# Minibinder design against a winged helix-turn-helix transcriptional regulator

Target sequence: MRLSDIERKIVECFKNAESRDLSINEVAKLAGISRITASKYIEVLCARGILVHTRRIGKAKMFKIAPEYEKAKATAESKEEKPTIKVEFLKSFLKYRAGQTVLLEEDEAREYIKSGIAREKKV

Starting binder sequence: SPMEEMRREARIRRALRLLAIRYVQVREAGPSARNRRALRMLRRAMRRLIRRAAPGNEQAKDVAAYLNQ

Predicted complex (target, then binder):
């Protein structure tokens, strides 16, 4: 599910704060929205695991981008950049045997094809 | 950072693949004093990278098993 324009603005406020937590009032000022709107969307973003409540300073709740969200996003971006190629090994190599057909990540497969230890198998 | 660790492990995987490819090429070129020395140097380089790899680095595990056969 994608972020709305308002949600995107709020997340950018937290990114620009360089890991400093922010209050609802601070987010409202930075994003140019009402405190009520900021509070509503911050609560939604917390429920979605994008933000976390960190501490309270007096009556003000403080928030930041969830570390687990940043970790999960980095992992997802890495996985999305892993196209694969089917290859046939022409000789035994590491755990692979000559004649074996294997589906490999493109970077790895192209290195084996270039070196002549495997060939691309489209079928 | 998690991103920097991922990039470091990717560099180790690629380096191990290239060294293992070269190792097989030298071994297939036949026995000679020059080739035996090259194989020793390649084994040492691969083992050094394996020691630096994180426990979850599957390429390092595959190369280590290969070198120990």
């Amino acid at each position: 599910m994608r972020l709305s324009d308002i949600e995107r603005k709020i997340v950018e406020c937290f990114k620009n704060a360089e890991s400093r937590d922010l209050s609802i009032n601070e987010v409202a000022k930075l994003a140019g929205i009402s405190r009520i709107t900021a509070s509503k969307y911050i609560e939604v973003l917390c429920a979605r695991g994008i933000l976390v409540h960190t501490r309270r300073i007096g009556k003000a709740k403080m928030f930041k981008i969830a570390p687990e969200y940043e970790k999960a996003k980095a992992t997802a971006e890495s996985k999305e950049e892993k196209p694969t190629i089917k290859v046939e090994f022409l000789k035994s190599f590491l755990k692979y045997r000559a004649g074996q057909t294997v589906l490999l990540e493109e970077d790895e497969a192209r290195e084996y094809i270039k070196s002549g230890i495997a060939r691309e198998k489209k079928v | 950072s998690p991103m920097e660790e991922m990039r470091r492990e990717a560099r180790i995987r690629r380096a191990l693949r290239l060294l293992a490819i070269r190792y097989v090429q030298v071994r297939e070129a036949g026995p000679s004093a020059r080739n035996r020395r090259a194989l020793r140097m390649l084994r040492r380089a691969m083992r050094r990278l394996i020691r630096r790899a994180a426990p979850g680095n599957e390429q390092a595990k595959d190369v280590a098993a290969y070198l120990n056969q």

All structures and binding effects here are computed estimates that only experiments could confirm.

## 1. R17F, V63Q and Y66S

In simulations, the R17F/V63Q/Y66S variant was predicted to bind far less favorably than the starting design, which was kept. Binder Arg17 had lain against target Glu108 and Tyr112 and formed a salt bridge with Glu111, while binder Val63 and Tyr66 touched target Leu94. Losing the charge and the hydrophobic cover together may have been too much, but the variant had no reliable pose to inspect.

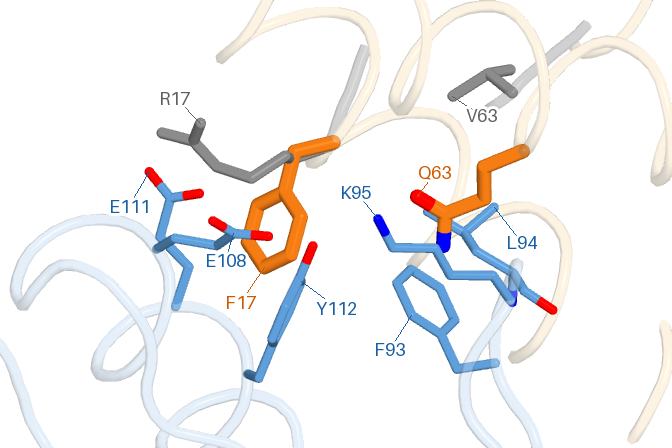
R17F and V63Q, overlaid on the earlier pose near target Leu94, Glu108, Glu111 and Tyr112, with old side chains gray, new ones orange and target residues blue. Dashes in these pictures mark polar contacts in a single prediction; the text follows the consensus of the predictions, so the two can differ.

## 2. V24F

The predicted effect of V24F on binding was positive, making this the best design so far. On the binder's first helix, valine had reached only target Phe93, whereas phenylalanine also met Lys91 and Ile117. The ring probably filled this largely nonpolar surface better. Binder Ile21 shifted from target Ser115 to Ile117, and binder Tyr66 gained Phe93, though binder Glu28 and Val63 lost some packing.

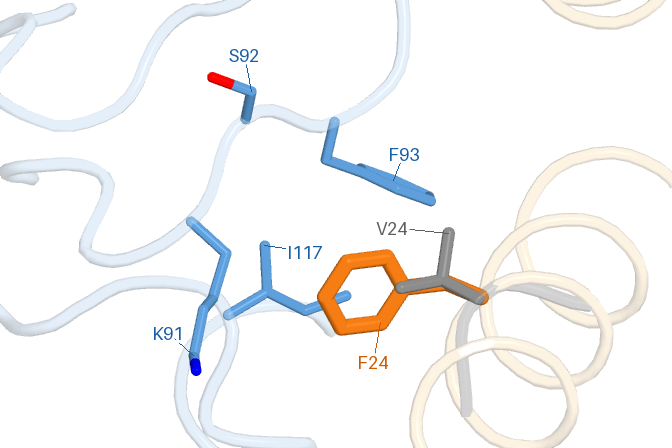
V24F beside target Lys91, Phe93 and Ile117, with the old binder overlaid on the new pose.

## 3. E28D and Y66A

With E28D and Y66A, predicted affinity was lower than for the V24F design, so neither was kept. Binder Glu28 had formed a salt bridge with target Lys91, which the shorter aspartate hardly reached. On the third helix, Ala66 retained target Leu94 but lost Phe93. Either shortening could have outweighed the small packing gains elsewhere.

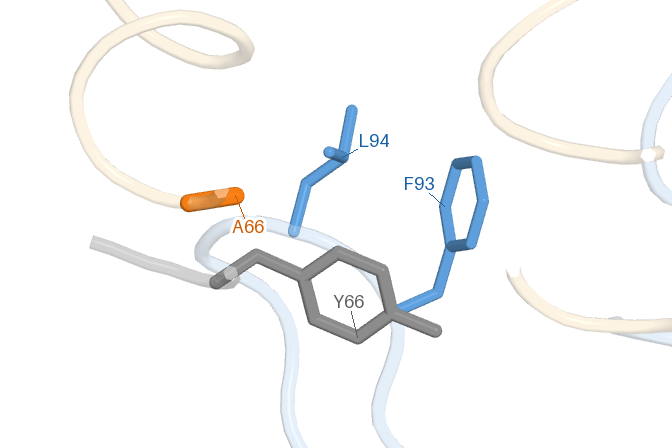
Y66A beside target Phe93 and Leu94.

## 4. F24Y, E28R and Y66D

The F24Y/E28R/Y66D variant was predicted to bind less favorably than the best design so far and was dropped. Binder Tyr24 kept the phenylalanine's partners, but Arg28 put a positive charge near target Lys91 and made no lasting contact. Binder Asp66 lost target Phe93 and left a carboxylate against Leu94. These last two looked the likelier culprits.

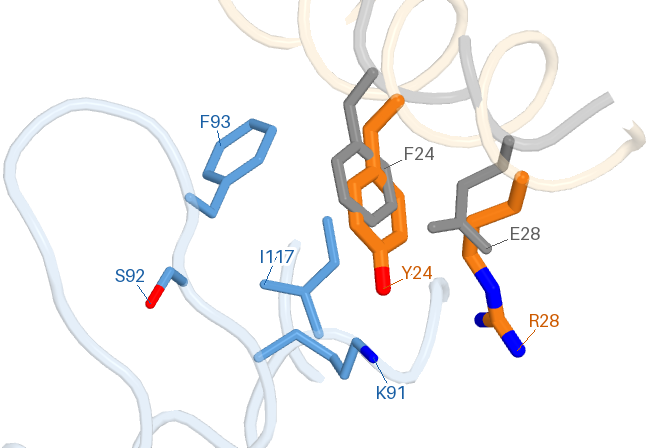
F24Y and E28R near target Lys91, Phe93 and Ile117.

## 5. Q59M and Y66W

Together, Q59M and Y66W had a positive computed effect, and both were carried forward. Binder Met59, like the glutamine, only grazed target Leu94, Glu108 and Tyr112, while Trp66 lay against Phe93 and Leu94 as tyrosine had. With no new partners, a larger nonpolar surface was a plausible explanation, though the credit could not be divided.

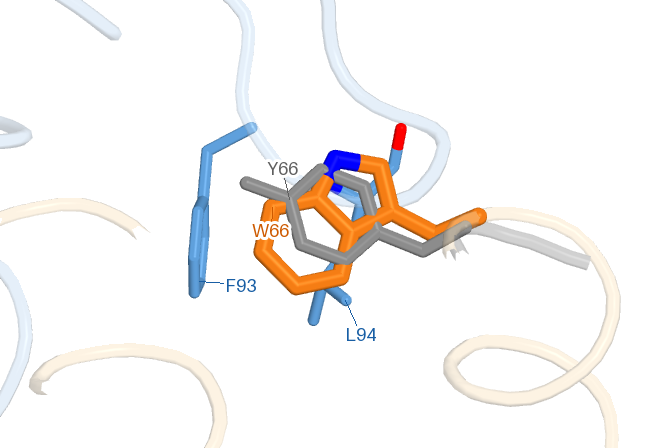
Y66W beside target Phe93 and Leu94, with the old binder overlaid on the new pose.

## 6. R36K

Predicted affinity with R36K was about the same as for the best design so far, and arginine stayed. Neither side chain at this site on the binder's second helix engaged the target steadily.

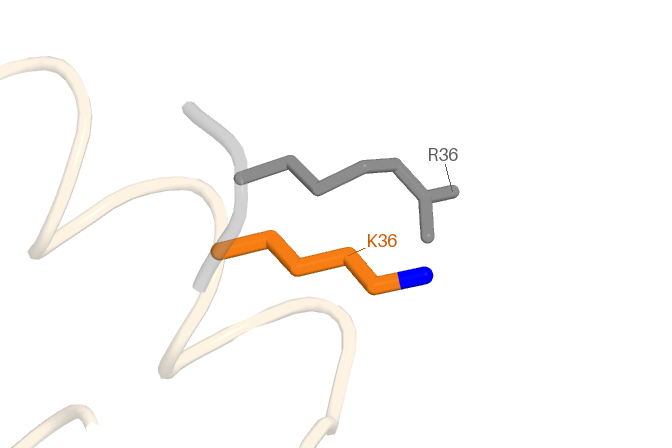
R36K, with no target residue close enough to draw.

## 7. Q25H

In the modelled complex, the Q25H variant bound about as favorably as the best design so far, and it was not adopted. Binder Gln25 had brushed target Ser115, and histidine formed a hydrogen bond to that residue's backbone. Meanwhile, binder Glu28 lost its salt bridge with target Lys91, so gain and loss may have cancelled.

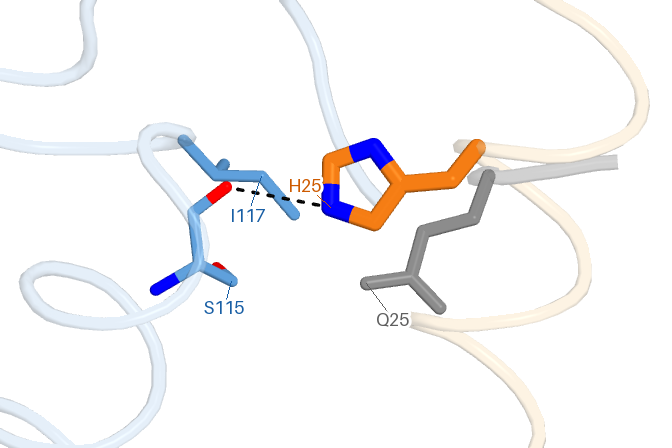
Q25H near target Ser115 and Ile117.

## 8. M3H, M6S and D62W

The modelled effect of M3H, M6S and D62W was negative, and all were discarded. Near the binder's N-terminus, Met3 had skimmed target Ala74 and Met6 had rested on Ala74 and Ser78; their polar replacements held neither. Binder Trp62 still touched target Lys95 but could not form the aspartate's salt bridge. Binder Arg17 also lost packing against target Glu111, leaving several possible causes.

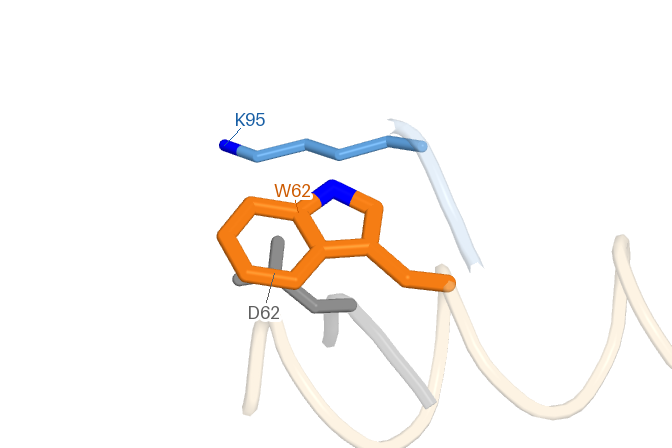
D62W beside target Lys95.

## 9. L18W and D62E

For L18W with D62E, predicted affinity was lower, and neither was retained. Binder Leu18 had lightly touched target Glu111, whereas tryptophan found no steady partner. Binder Glu62 preserved both the packing and the salt bridge with target Lys95, so the contacts explained little of the decline.

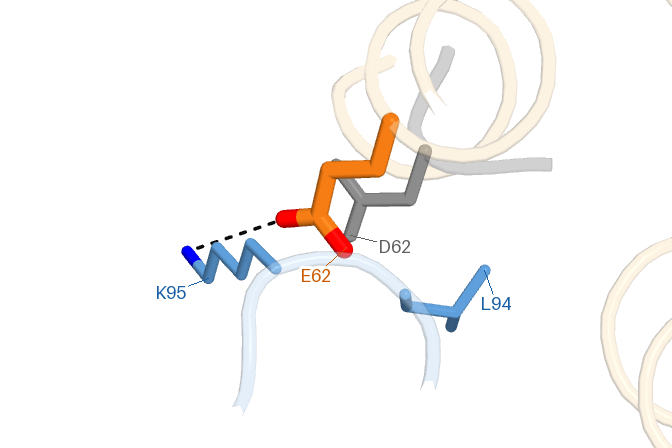
D62E near target Leu94 and Lys95.

## 10. P2N and M59F

In simulations, the P2N/M59F variant roughly matched the best design so far, which stood. Binder Asn2 gave up the proline's contact with target Lys71, while Phe59 settled against target Leu94 more firmly than methionine had. The changes may have offset each other, or both mattered little.

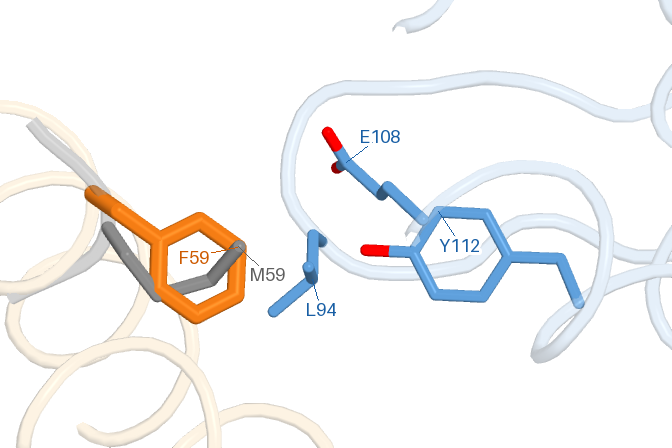
M59F near target Leu94, Glu108 and Tyr112.

## 11. R17K and M59F

The computed effect of R17K with M59F was strongly negative, and the pair was rejected. Binder Phe59 again met target Leu94, as in the neutral variant just before, so suspicion fell on Lys17. Despite keeping the charge, it touched only target Tyr112, losing the arginine's packing against Glu108 and Glu111 and its salt bridge.

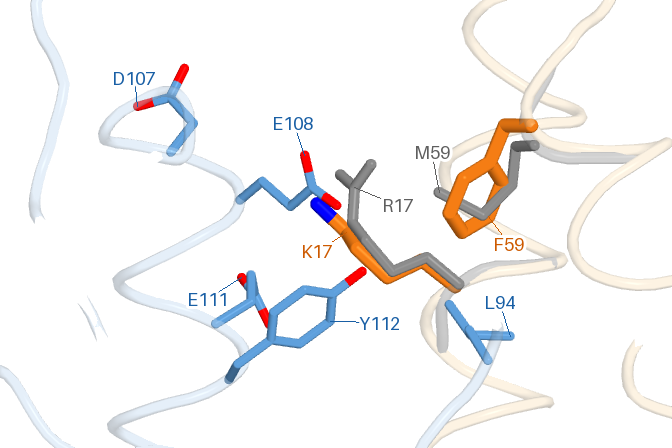
R17K and M59F near target Leu94, Glu108, Glu111 and Tyr112, with the old binder overlaid on the new pose.

## 12. R14K, R17H and F24H

Predicted affinity with R14K, R17H and F24H was far lower, and none was kept. Binder Lys14 formed a salt bridge with target Glu111, which Arg14 had only grazed. Binder His17 lost its own bridge but kept its packing and hydrogen-bonded to target Tyr112, while His24 retained the phenylalanine's partners. The contacts did not explain so large a drop; perhaps polar imidazoles suited these packing sites poorly.

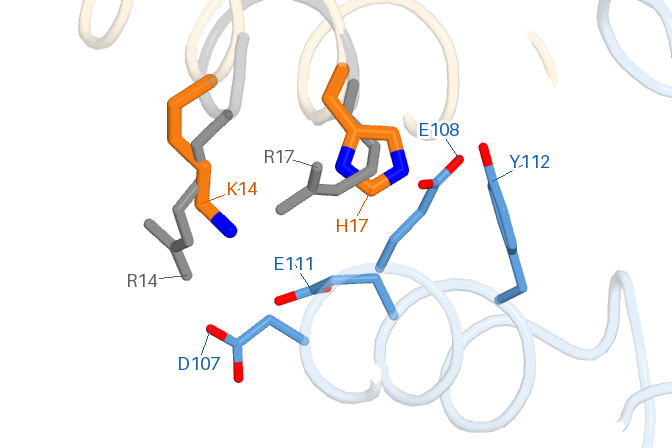
R17H and R14K near target Asp107, Glu108, Glu111 and Tyr112.

## 13. E58Q

The E58Q variant was expected to bind about as favorably as the best design so far and was left aside. On the binder's third helix, Glu58 had no steady partner and glutamine merely brushed target Lys95, suggesting that this charge mattered little.

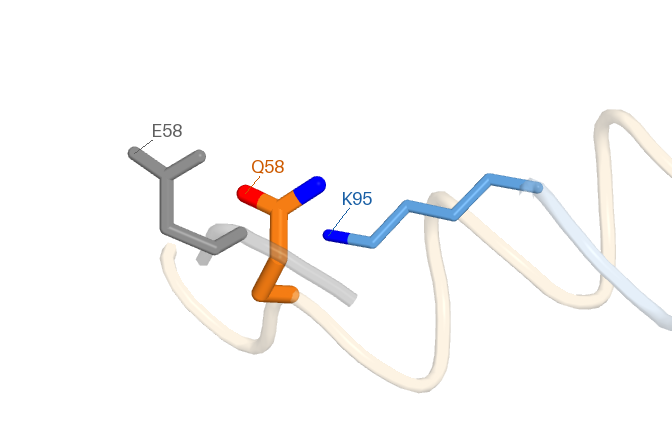
E58Q near target Lys95.

## 14. R17L, Q25G and G56S

The predicted effect of R17L, Q25G and G56S was positive, giving a new best design so far. Binder Leu17 gave up the salt bridge but still lay against target Glu108, Glu111 and Tyr112. Binder Arg13 now formed salt bridges with target Glu105, Asp107 and Glu108. Gly25 lost a faint contact with target Ser115, and binder loop position 56 remained unengaged. Leucine may have supplied the packing while Arg13 took over the charge pairing, but no substitution was tested alone.

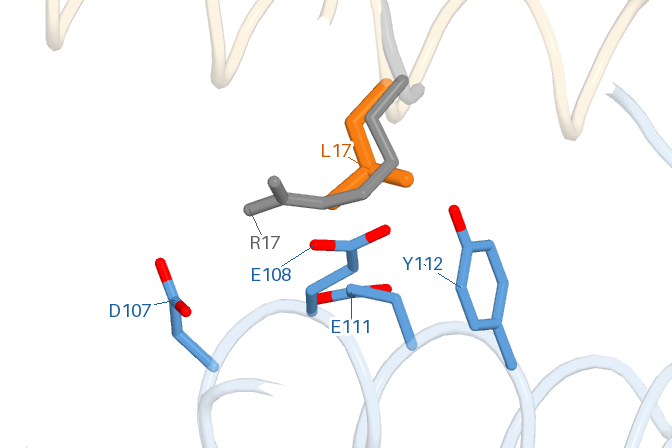
R17L beside target Asp107, Glu108, Glu111 and Tyr112.

## 15. E28Y

With E28Y, predicted affinity was far lower, so glutamate stayed. Binder Tyr28 rested against target Lys91 without the salt bridge, and binder Arg13 lost its bridge to target Asp107. The Lys91 bridge had vanished in variant 7 at no net cost, so the ring's bulk or the more distant disturbance may also have contributed.

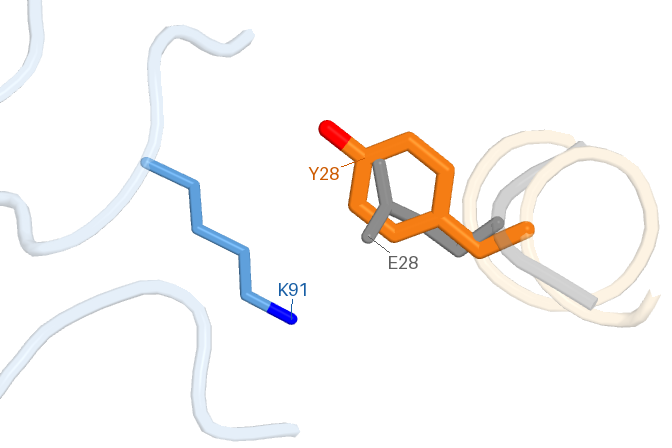
E28Y beside target Lys91.

## 16. M59A

The M59A variant was predicted to bind less favorably than the best design so far and was not kept. Binder Met59 had only skimmed target Leu94, Glu108 and Tyr112, but alanine held none of them. Since phenylalanine had been tolerated in variant 10, side-chain bulk seemed useful here, perhaps also for supporting the binder's fold.

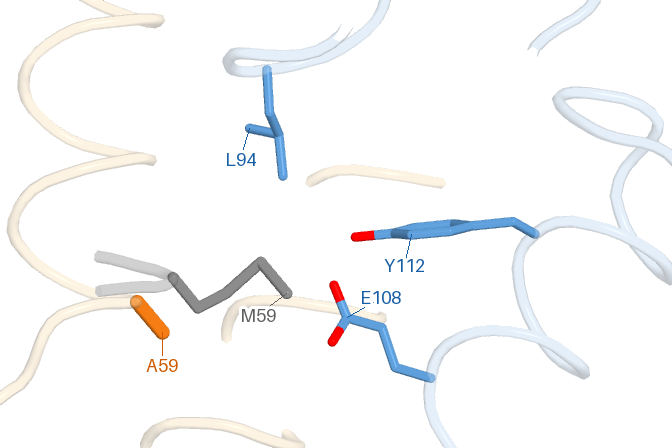
M59A near target Leu94, Glu108 and Tyr112.

## 17. R13N, D62E and W66M

The computed effect of R13N, D62E and W66M was strongly negative, and all were dropped. Binder Asn13 lost the arginine's salt bridges to target Glu105, Asp107 and Glu108. Binder Glu62 touched target Lys95 without a salt bridge this time, and Met66 kept target Leu94 but lost Phe93. Any of these losses could have contributed.

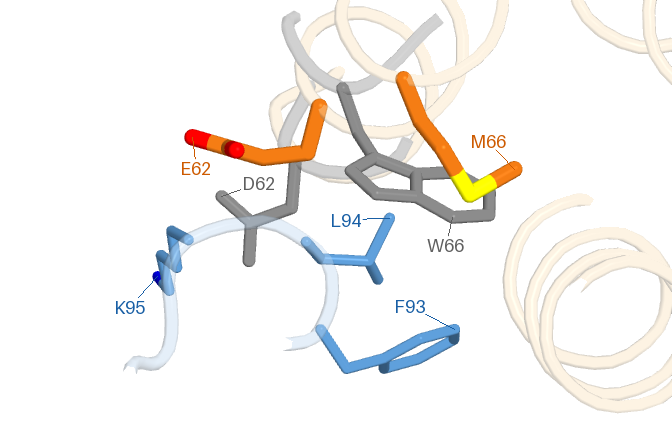
D62E and W66M near target Phe93, Leu94 and Lys95.

## The final design and what the target favors

The best design overall was variant 14, carrying R17L, V24F, Q25G, G56S, Q59M and Y66W. It was predicted to bind far better than the start, with a confidently modelled interface.

Final binder sequence: SPMEEMRREARIRRALLLLAIRYFGVREAGPSARNRRALRMLRRAMRRLIRRAAPSNEMAKDVAAWLNQ

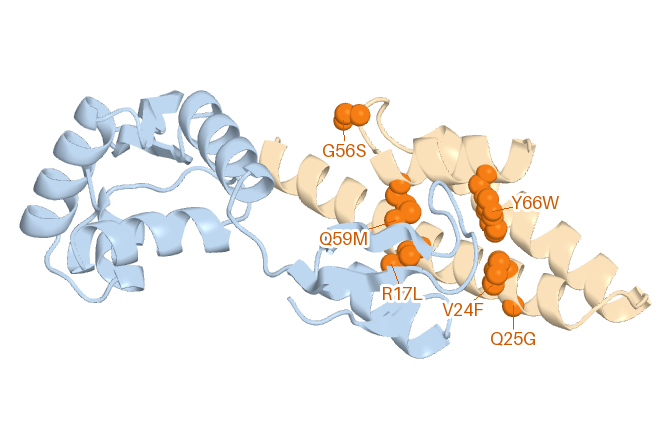
The final complex, with the target pale blue, the binder pale orange and side chains that differ from the start as orange spheres.

The predictions favored a hydrophobic center around target Phe93, Leu94, Tyr112 and Ile117. The binder covered it with Leu17, Ala20, Ile21 and aromatic rings at 24 and 66, with Met59 alongside. Phe24 was the only gain traced to a single substitution. Binder Met3 and Met6 added packing at target Ala74.

Around that center, the predictions favored complementary charges: binder Arg13 and Arg14 facing target Glu105, Asp107, Glu108 and Glu111, binder Glu28 facing Lys91, and binder Asp62 facing Lys95. Conservative changes at binder positions 36 and 58 mattered little.

The predictions argued most directly against tyrosine at binder position 28 and alanine at 59. Combined substitutions also cautioned against replacing Arg13 or Asp62, shortening or reversing the charge of Glu28, placing lysine, histidine or phenylalanine at 17 or histidine at 24, and giving up the aromatic ring at 66.